Minibinder design against a Dictyobacter fibronectin type-III domain-containing protein

Target sequence: MVTSSHNEPGAGHNATLAGLRAKIYTTPTVHHNGVEGWTTYWQLSWEPIPAASRYLVYYATAEGVSATPHPTSEPQWRLSIATGIGSCETDRIEQEDYLLAAQLQVIIAAQFADGSLGTPSAPIAVGMILT

Starting binder sequence: QRRKLSKEEMKDILREFIEENRAQMEAVYKEAKSPLSYEEYINRVIDRAVDPQYERIPIFTLPYLIFLARQ

Predicted complex (target, then binder):
Amino acid sequence: MVTSSHNEPGAGHNATLAGLRAKIYTTPTVHHNGVEGWTTYWQLSWEPIPAASRYLVYYATAEGVSATPHPTSEPQWRLSIATGIGSCETDRIEQEDYLLAAQLQVIIAAQFADGSLGTPSAPIAVGMILT
Amino acid sequence: QRRKLSKEEMKDILREFIEENRAQMEAVYKEAKSPLSYEEYINRVIDRAVDPQYERIPIFTLPYLIFLARQ
């Protein structure tokens, strides 16, 4: 039957993520083995693309882009980048430690209902803060 | 307060953390072109990460685990 897509021409095929932000935060957690600890997350967020059915996050390295992306239905995605035990610590991982591993990047693309992808984002170094 | 964890408890936490990051760790594994299986490769990373040089409960970071994986 006819869908009501008459007001959304060209949706998605050239869409690029906008408003990309990245932050780091730490929250207390209980590990699966019952040990109390904490996890530090690197979280990306972006402005939703209305026609997107989901977003695909690809890891990128010097060898190429990962074949298997991590999907998310929300216009955000987070990665646990550090964990520990006990109370939430204020010891910060030095920026240099993140730069040592900075060869790891992510690329994000919207995926639409027909399976097509929007324009991939620029590579984003894991752990980088974007305001 | 922190308590001493056994190596087994630390390894369990690391396995959980690495599983949360499986796609990235698999990408690192494929780059290495290792003759080991993925599980064997990751077990060696875990063994390095729980080295006794960390006399207090360690802080595990994804960049550090990737660094160990590439050694």
């Amino acid at each position: 039957m006819v869908t009501s897509s008459h007001n959304e021409p060209g949706a998605g095929h050239n869409a690029t993520l906008a408003g990309l932000r990245a932050k780091i935060y730490t929250t207390p957690t209980v590990h699966h083995n019952g040990v109390e600890g904490w996890t530090t997350y690197w979280q990306l967020s972006w402005e939703p693309i209305p026609a997107a059915s989901r977003y695909l996050v690809y890891y990128a390295t010097a060898e190429g882009v990962s074949a298997t992306p991590h999907p998310t239905s929300e216009p955000q995605w987070r990665l646990s980048i550090a964990t520990g035990i006990g109370s939430c610590e204020t010891d910060r991982i030095e920026q240099e430690d993140y730069l040592l591993a900075a060869q790891l990047q992510v690329i994000i693309a919207a995926q639409f209902a027909d399976g097509s992808l929007g324009t991939p984002s620029a590579p984003i170094a894991v752990g980088m803060i974007l305001t | 307060q922190r308590r001493k964890l056994s190596k087994e408890e630390m390894k369990d936490i690391l396995r959980e953390f690495i599983e949360e990051n499986r796609a990235q760790m698999e990408a690192v594994y494929k780059e290495a072109k290792s003759p080991l299986s993925y599980e064997e490769y990751i077990n060696r990373v875990i063994d390095r990460a729980v080295d006794p040089q960390y006399e207090r409960i360690p802080i595990f970071t994804l960049p550090y685990l990737i660094f160990l994986a590439r050694q």

Every structure and binding outcome here comes from prediction, and none has been measured.

1. I59R renders the binder more potent in prediction and gives the new working design. This loop position lies against target Trp38 with either side chain, while binder Thr61 loses touch with target Ile93. Arginine can cover an aromatic ring while offering a charge to solvent, but the contacts do not explain the gain.

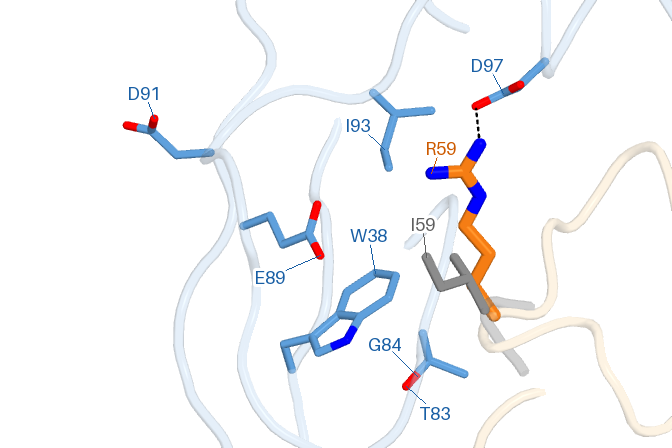
I59R near target Trp38, Ile93 and Asp97, with the old side chain gray, the new one orange and target residues blue. The close-ups each come from a single predicted structure, whose polar contacts are dashed; the discussion ignores those that don't recur across predictions.

2. The way I see it, F17A+N21K+F67M is a large loss for predicted binding, with no reliable placement of the binder. In helix 1, Phe17 covers the target strand from Ser80 to Thr83, and Asn21 hydrogen-bonds to target Ser80. Binder Phe67 has no steady contact. Removing the ring and amide plausibly undoes the grip on that strand, though the replacements are not tested separately.

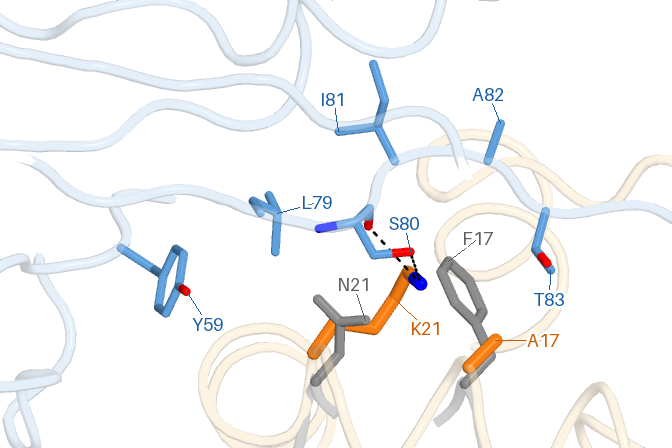
F17A and N21K beside target Ser80, Ile81, Ala82 and Thr83.

3. Following E16Q+A23S, the binder is predicted to bind more weakly. Binder Glu16 hydrogen-bonds to both the backbone and side chain of target His32, whereas Gln16 only rests against it. Binder Ser23 gains contact with target Tyr59, and Pro63 leaves target Tyr98. A carboxylate may be the better partner for the histidine.

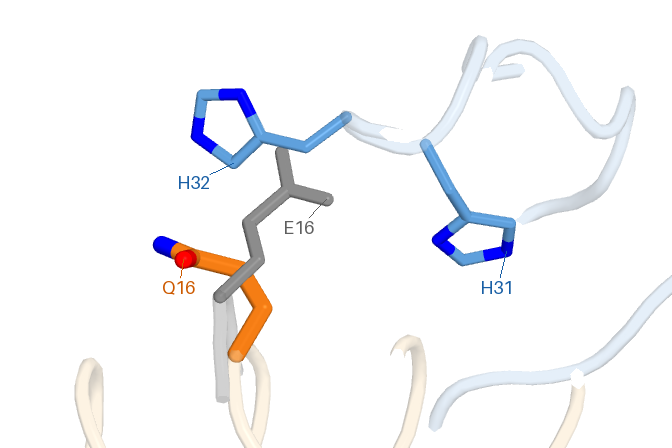
E16Q beside target His31 and His32.

4. I13T+E31Q+L62A renders the binder far less potent in prediction, and its placement becomes uncertain. In the working design, Ile13 of helix 1 sits against target His31 and Val35. Binder Leu62 touches target Leu104 and shares a backbone hydrogen bond with target Ile81, while Glu31 has no steady partner. Trimming the hydrophobic side chains is the likelier cause.

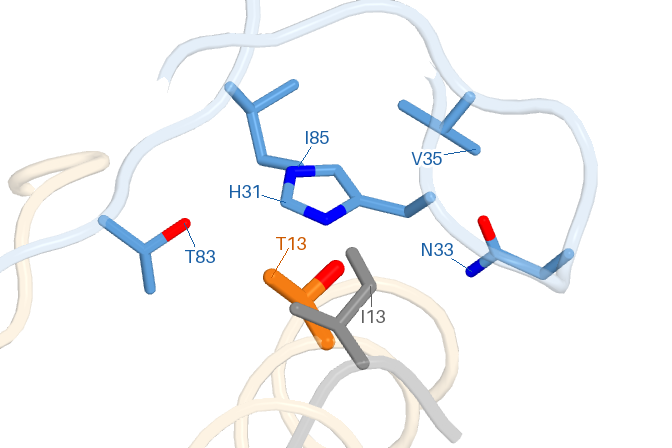
I13T near target His31, Val35 and Ile85.

5. As I read the prediction, D12L+I13W is a loss for binding. Binder Trp13 hydrogen-bonds to target His31 and reaches Thr83, Gly84 and Ile85, but gives up Val35. Binder position 12 trades target Asn33 for His32, and Glu9 loses its backbone hydrogen bond to Asn33. The added bulk may displace this end of the helix.

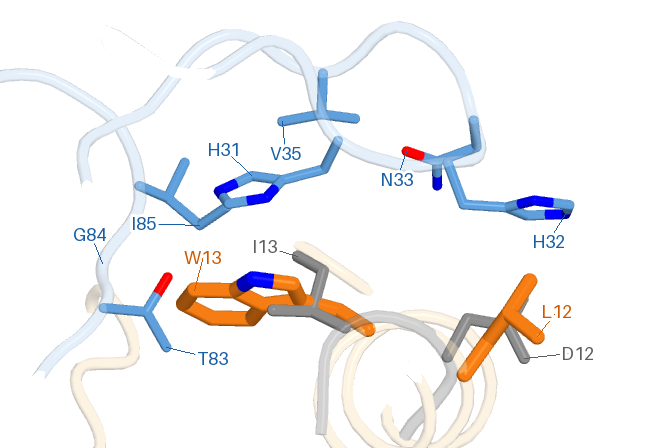
D12L+I13W among target His31, His32, Asn33, Val35 and Ile85.

6. Following E9Y+A23L, predicted binding is weaker. Binder Tyr9 keeps the backbone hydrogen bond to target Asn33 and meets Val35, but binder Leu5 loses that same valine. Binder Leu23 only grazes target Tyr59 and Thr68. The larger side chains appear to swap contacts more than add them.

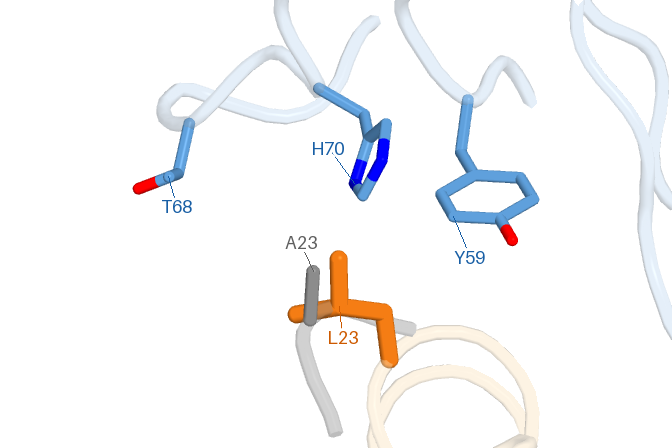
A23L near target Tyr59, Thr68 and His70.

7. M10K+Q24E+P63F renders the binder neither more nor less potent in prediction, and is not kept. Binder Lys10 loses the methionine's contact with target Ile85. Glu24 stays against target Tyr59, adding a hydrogen bond to it and contact with Leu79. In helix 3, Phe63 leaves target Tyr98 for a broad patch including Ile81, Ile93 and Ala101. Gains and losses may cancel.

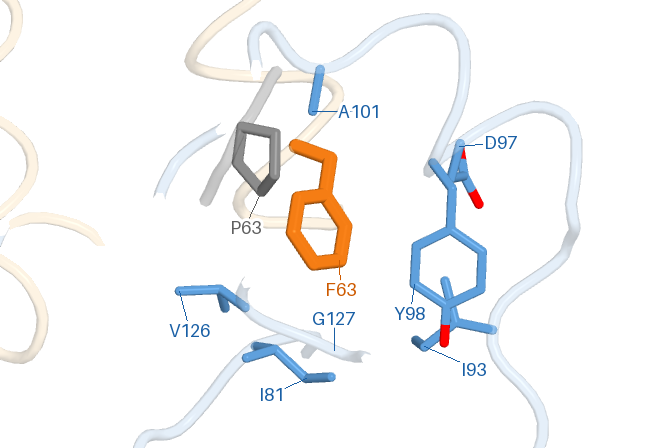
P63F among target Ile81, Ile93, Asp97, Tyr98 and Ala101.

8. To my eye, I13G is a large loss for predicted binding, leaving no dependable bound arrangement. Glycine removes the side chain that meets target His31 and Val35, and it also tends to destabilize helices. Either effect could matter, but this variant shows that position 13 is sensitive on its own.

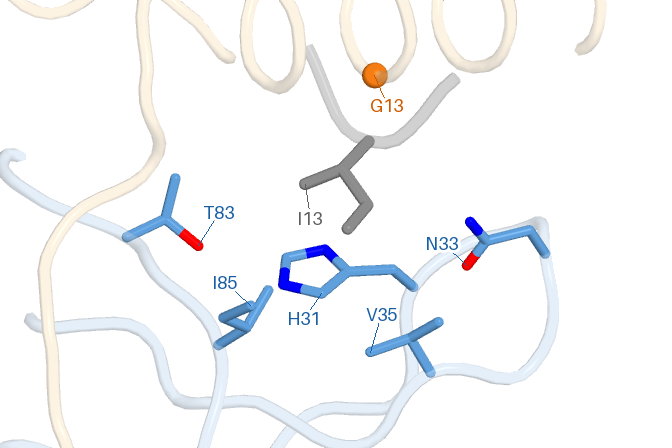
I13G near target His31, Val35 and Ile85.

9. Following D12Y+E20Y+R70L, the binder is expected to bind far more weakly and finds no convincing position. In the working design, Asp12 touches target Asn33, Glu20 hydrogen-bonds to target Ser80, and Arg70 has no steady contact. Bulky rings may fit these polar sites poorly, but no single replacement can be blamed.

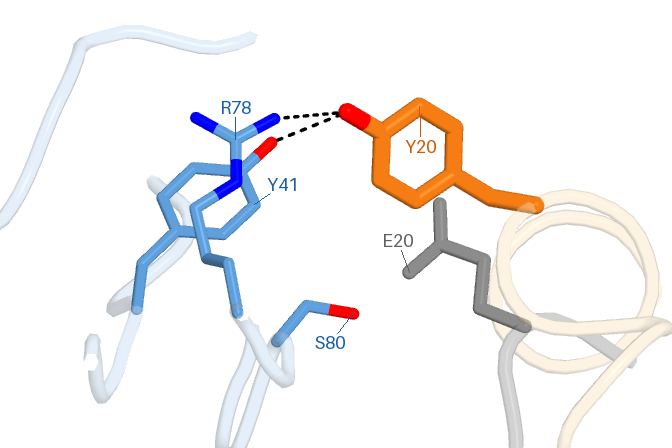
E20Y near target Tyr41, Arg78 and Ser80.

10. E20R renders the binder less potent in prediction. Binder Arg20 merely brushes target Thr39 and Ser80, losing the glutamate's hydrogen bond to the serine, and binder Glu16 loses its bond to the side chain of target His32. I infer that a hydrogen-bond acceptor of glutamate's size suits this site, which also fits the tyrosine variant.

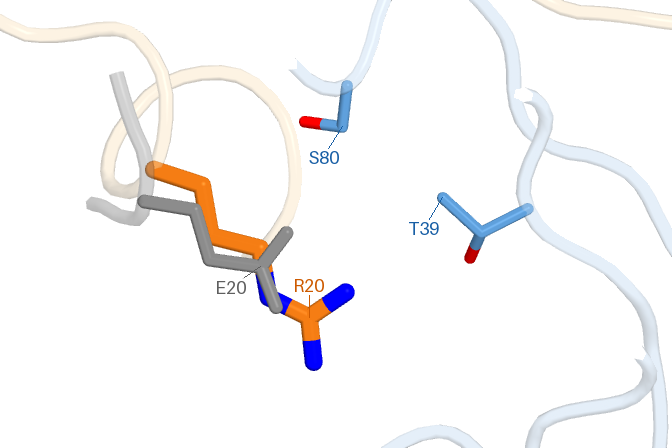
E20R beside target Thr39 and Ser80.

11. The way I see it, P58R+Y64F+R70T is a non-event for predicted binding, so the working design stands. Loop residue Pro58 only skims target Trp38, Gly84 and Ile85. Arg58 lies against Ile85 and forms a backbone hydrogen bond with it, which proline cannot donate, yet no net benefit appears. Binder positions 64 and 70 have no steady contact before or after.

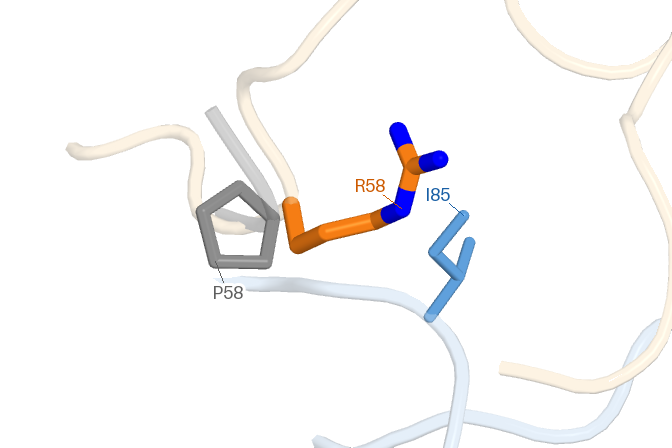
P58R beside target Ile85.

12. Following E31Q+P63T, the binder is predicted to bind more strongly, and this variant becomes the working design. Where binder Pro63 rests on target Tyr98, Thr63 meets Asp97 and Ala101 and hydrogen-bonds to the Asp97 backbone. Binder position 31 has no steady contact in either form. The new hydroxyl is a plausible contributor, but the lost charge at 31 could also help.

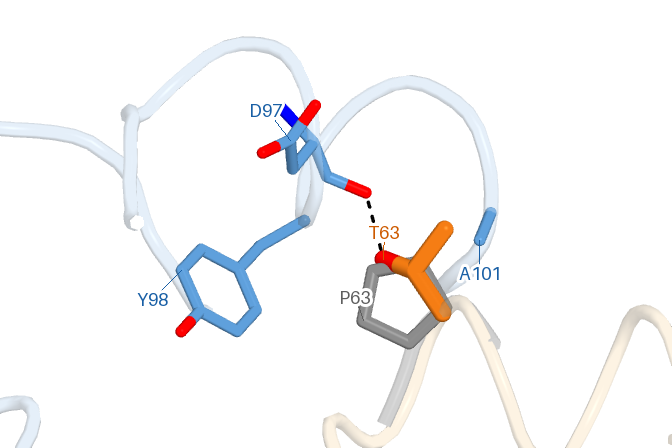
P63T near target Asp97, Tyr98 and Ala101, with the old binder laid onto the new pose.

13. T61V renders the binder far less potent in prediction, and it docks differently. Loop residue Thr61 contacts target Ala82 and Tyr98, while Val61 holds no steady contact. Valine has nearly the same shape, so the hydroxyl seems important, perhaps for organizing the start of helix 3. No hydrogen bond to the target accounts for it.

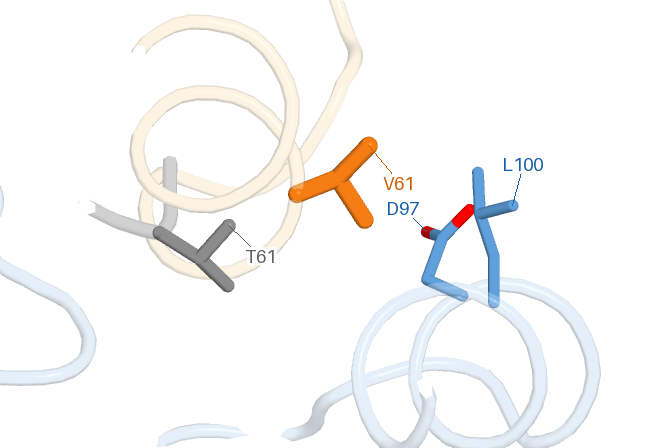
T61V near target Asp97 and Leu100, with the old binder laid onto the new pose.

14. In my view, I13N is a large loss for predicted binding, with no trustworthy complex emerging. A polar amide replaces the hydrocarbon against target His31 and Val35. Alongside the glycine, threonine and tryptophan variants, this suggests that the site needs a medium-sized hydrophobic side chain.

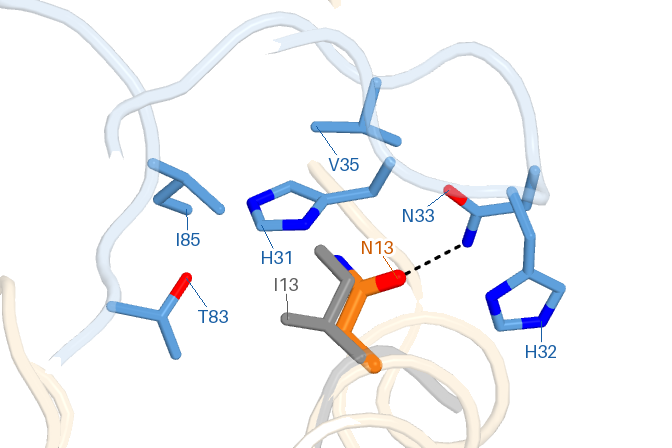
I13N near target His31, Val35 and Ile85.

15. Following R59L+T63A, modelled binding is weaker. Binder Leu59 keeps the contact with target Trp38 and removes a positive charge close to target Arg92, which might have been expected to help. Binder Ala63 retains target Ala101 but loses Asp97 and its hydrogen bond. Either replacement could be responsible, though variant 1 also favors arginine over an aliphatic residue at 59.

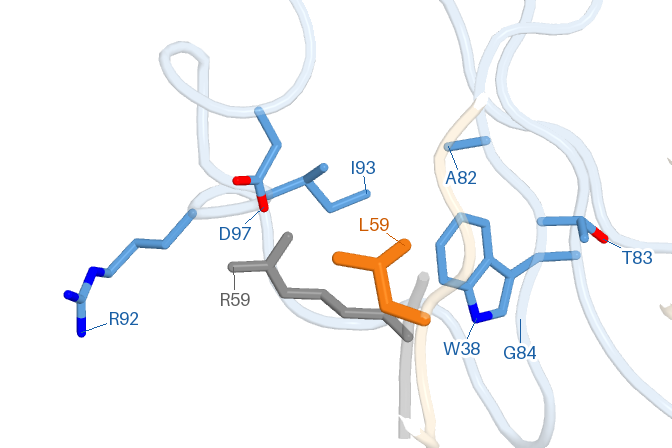
R59L near target Trp38, Arg92, Ile93 and Asp97.

16. Q24E+A27F+T63S renders the binder more potent in prediction, and is kept. In helix 1, Phe27 replaces an alanine with no steady contact and spreads over target Tyr59, Ala60, Thr61, Val65, Ser66 and Leu104. Binder position 24 goes from grazing target Leu104 to lying against it, Leu79 and Tyr59, with a hydrogen bond to the tyrosine. Binder Ser63 loses the bond to target Asp97 and makes only light contact, so that bond is evidently dispensable here. The newly covered surface probably explains the gain, though no variant isolates Phe27.

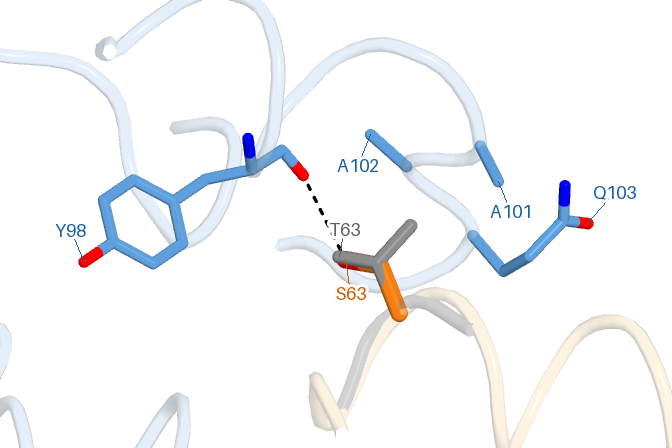
T63S near target Tyr98, Ala101 and Gln103, with the old binder laid onto the new pose.

Variant 16 is the best design overall, carrying Q24E+A27F+E31Q+I59R+P63S. It is predicted to bind far better than the starting design, with a confidently modelled interface.

Final binder sequence: QRRKLSKEEMKDILREFIEENRAEMEFVYKQAKSPLSYEEYINRVIDRAVDPQYERIPRFTLSYLIFLARQ

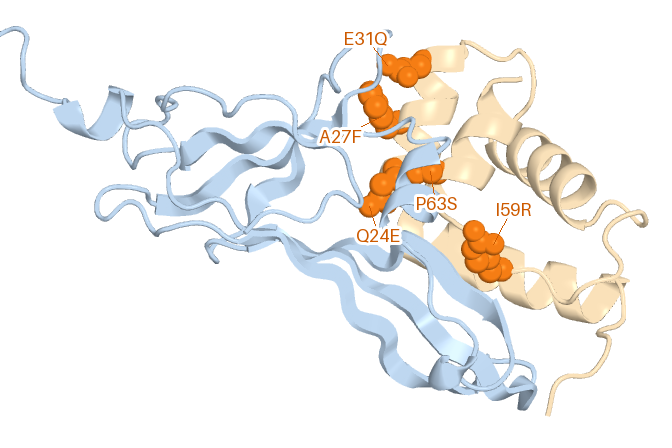
The final complex, with the target pale blue, the binder pale orange and side chains that differ from the start as orange spheres.

The predictions favor a binder that grips the target strand from Ser80 to Thr83, using the ring of Phe17, a hydrogen bond from Asn21, and backbone bonds from Phe60 and Leu62. Along helix 1, they favor isoleucine at 13 against target His31 and Val35, and glutamates at 16 and 20. The Glu20 bond to target Ser80 is absent from the final model, however. Glu24 and aromatic Phe27, supported as part of a combined change, cover the patch around target Tyr59 and Leu104.

Further along the binder, the predictions favor threonine at 61 and arginine at 59, which in the final model lies against target Trp38 and Ile93 and forms a salt bridge with Asp97. That model also has binder Gln31 hydrogen-bonded to target Thr61 and binder Arg70 paired with target Glu63. Position 63 appears more tolerant, with a small hydroxyl side chain in both of the later improvements.

The clearest changes to avoid are glycine or asparagine at 13, arginine at 20 and valine at 61. Combined variants also argue against shrinking Phe17 or Leu62 and adding bulk at 9, 12 or 13.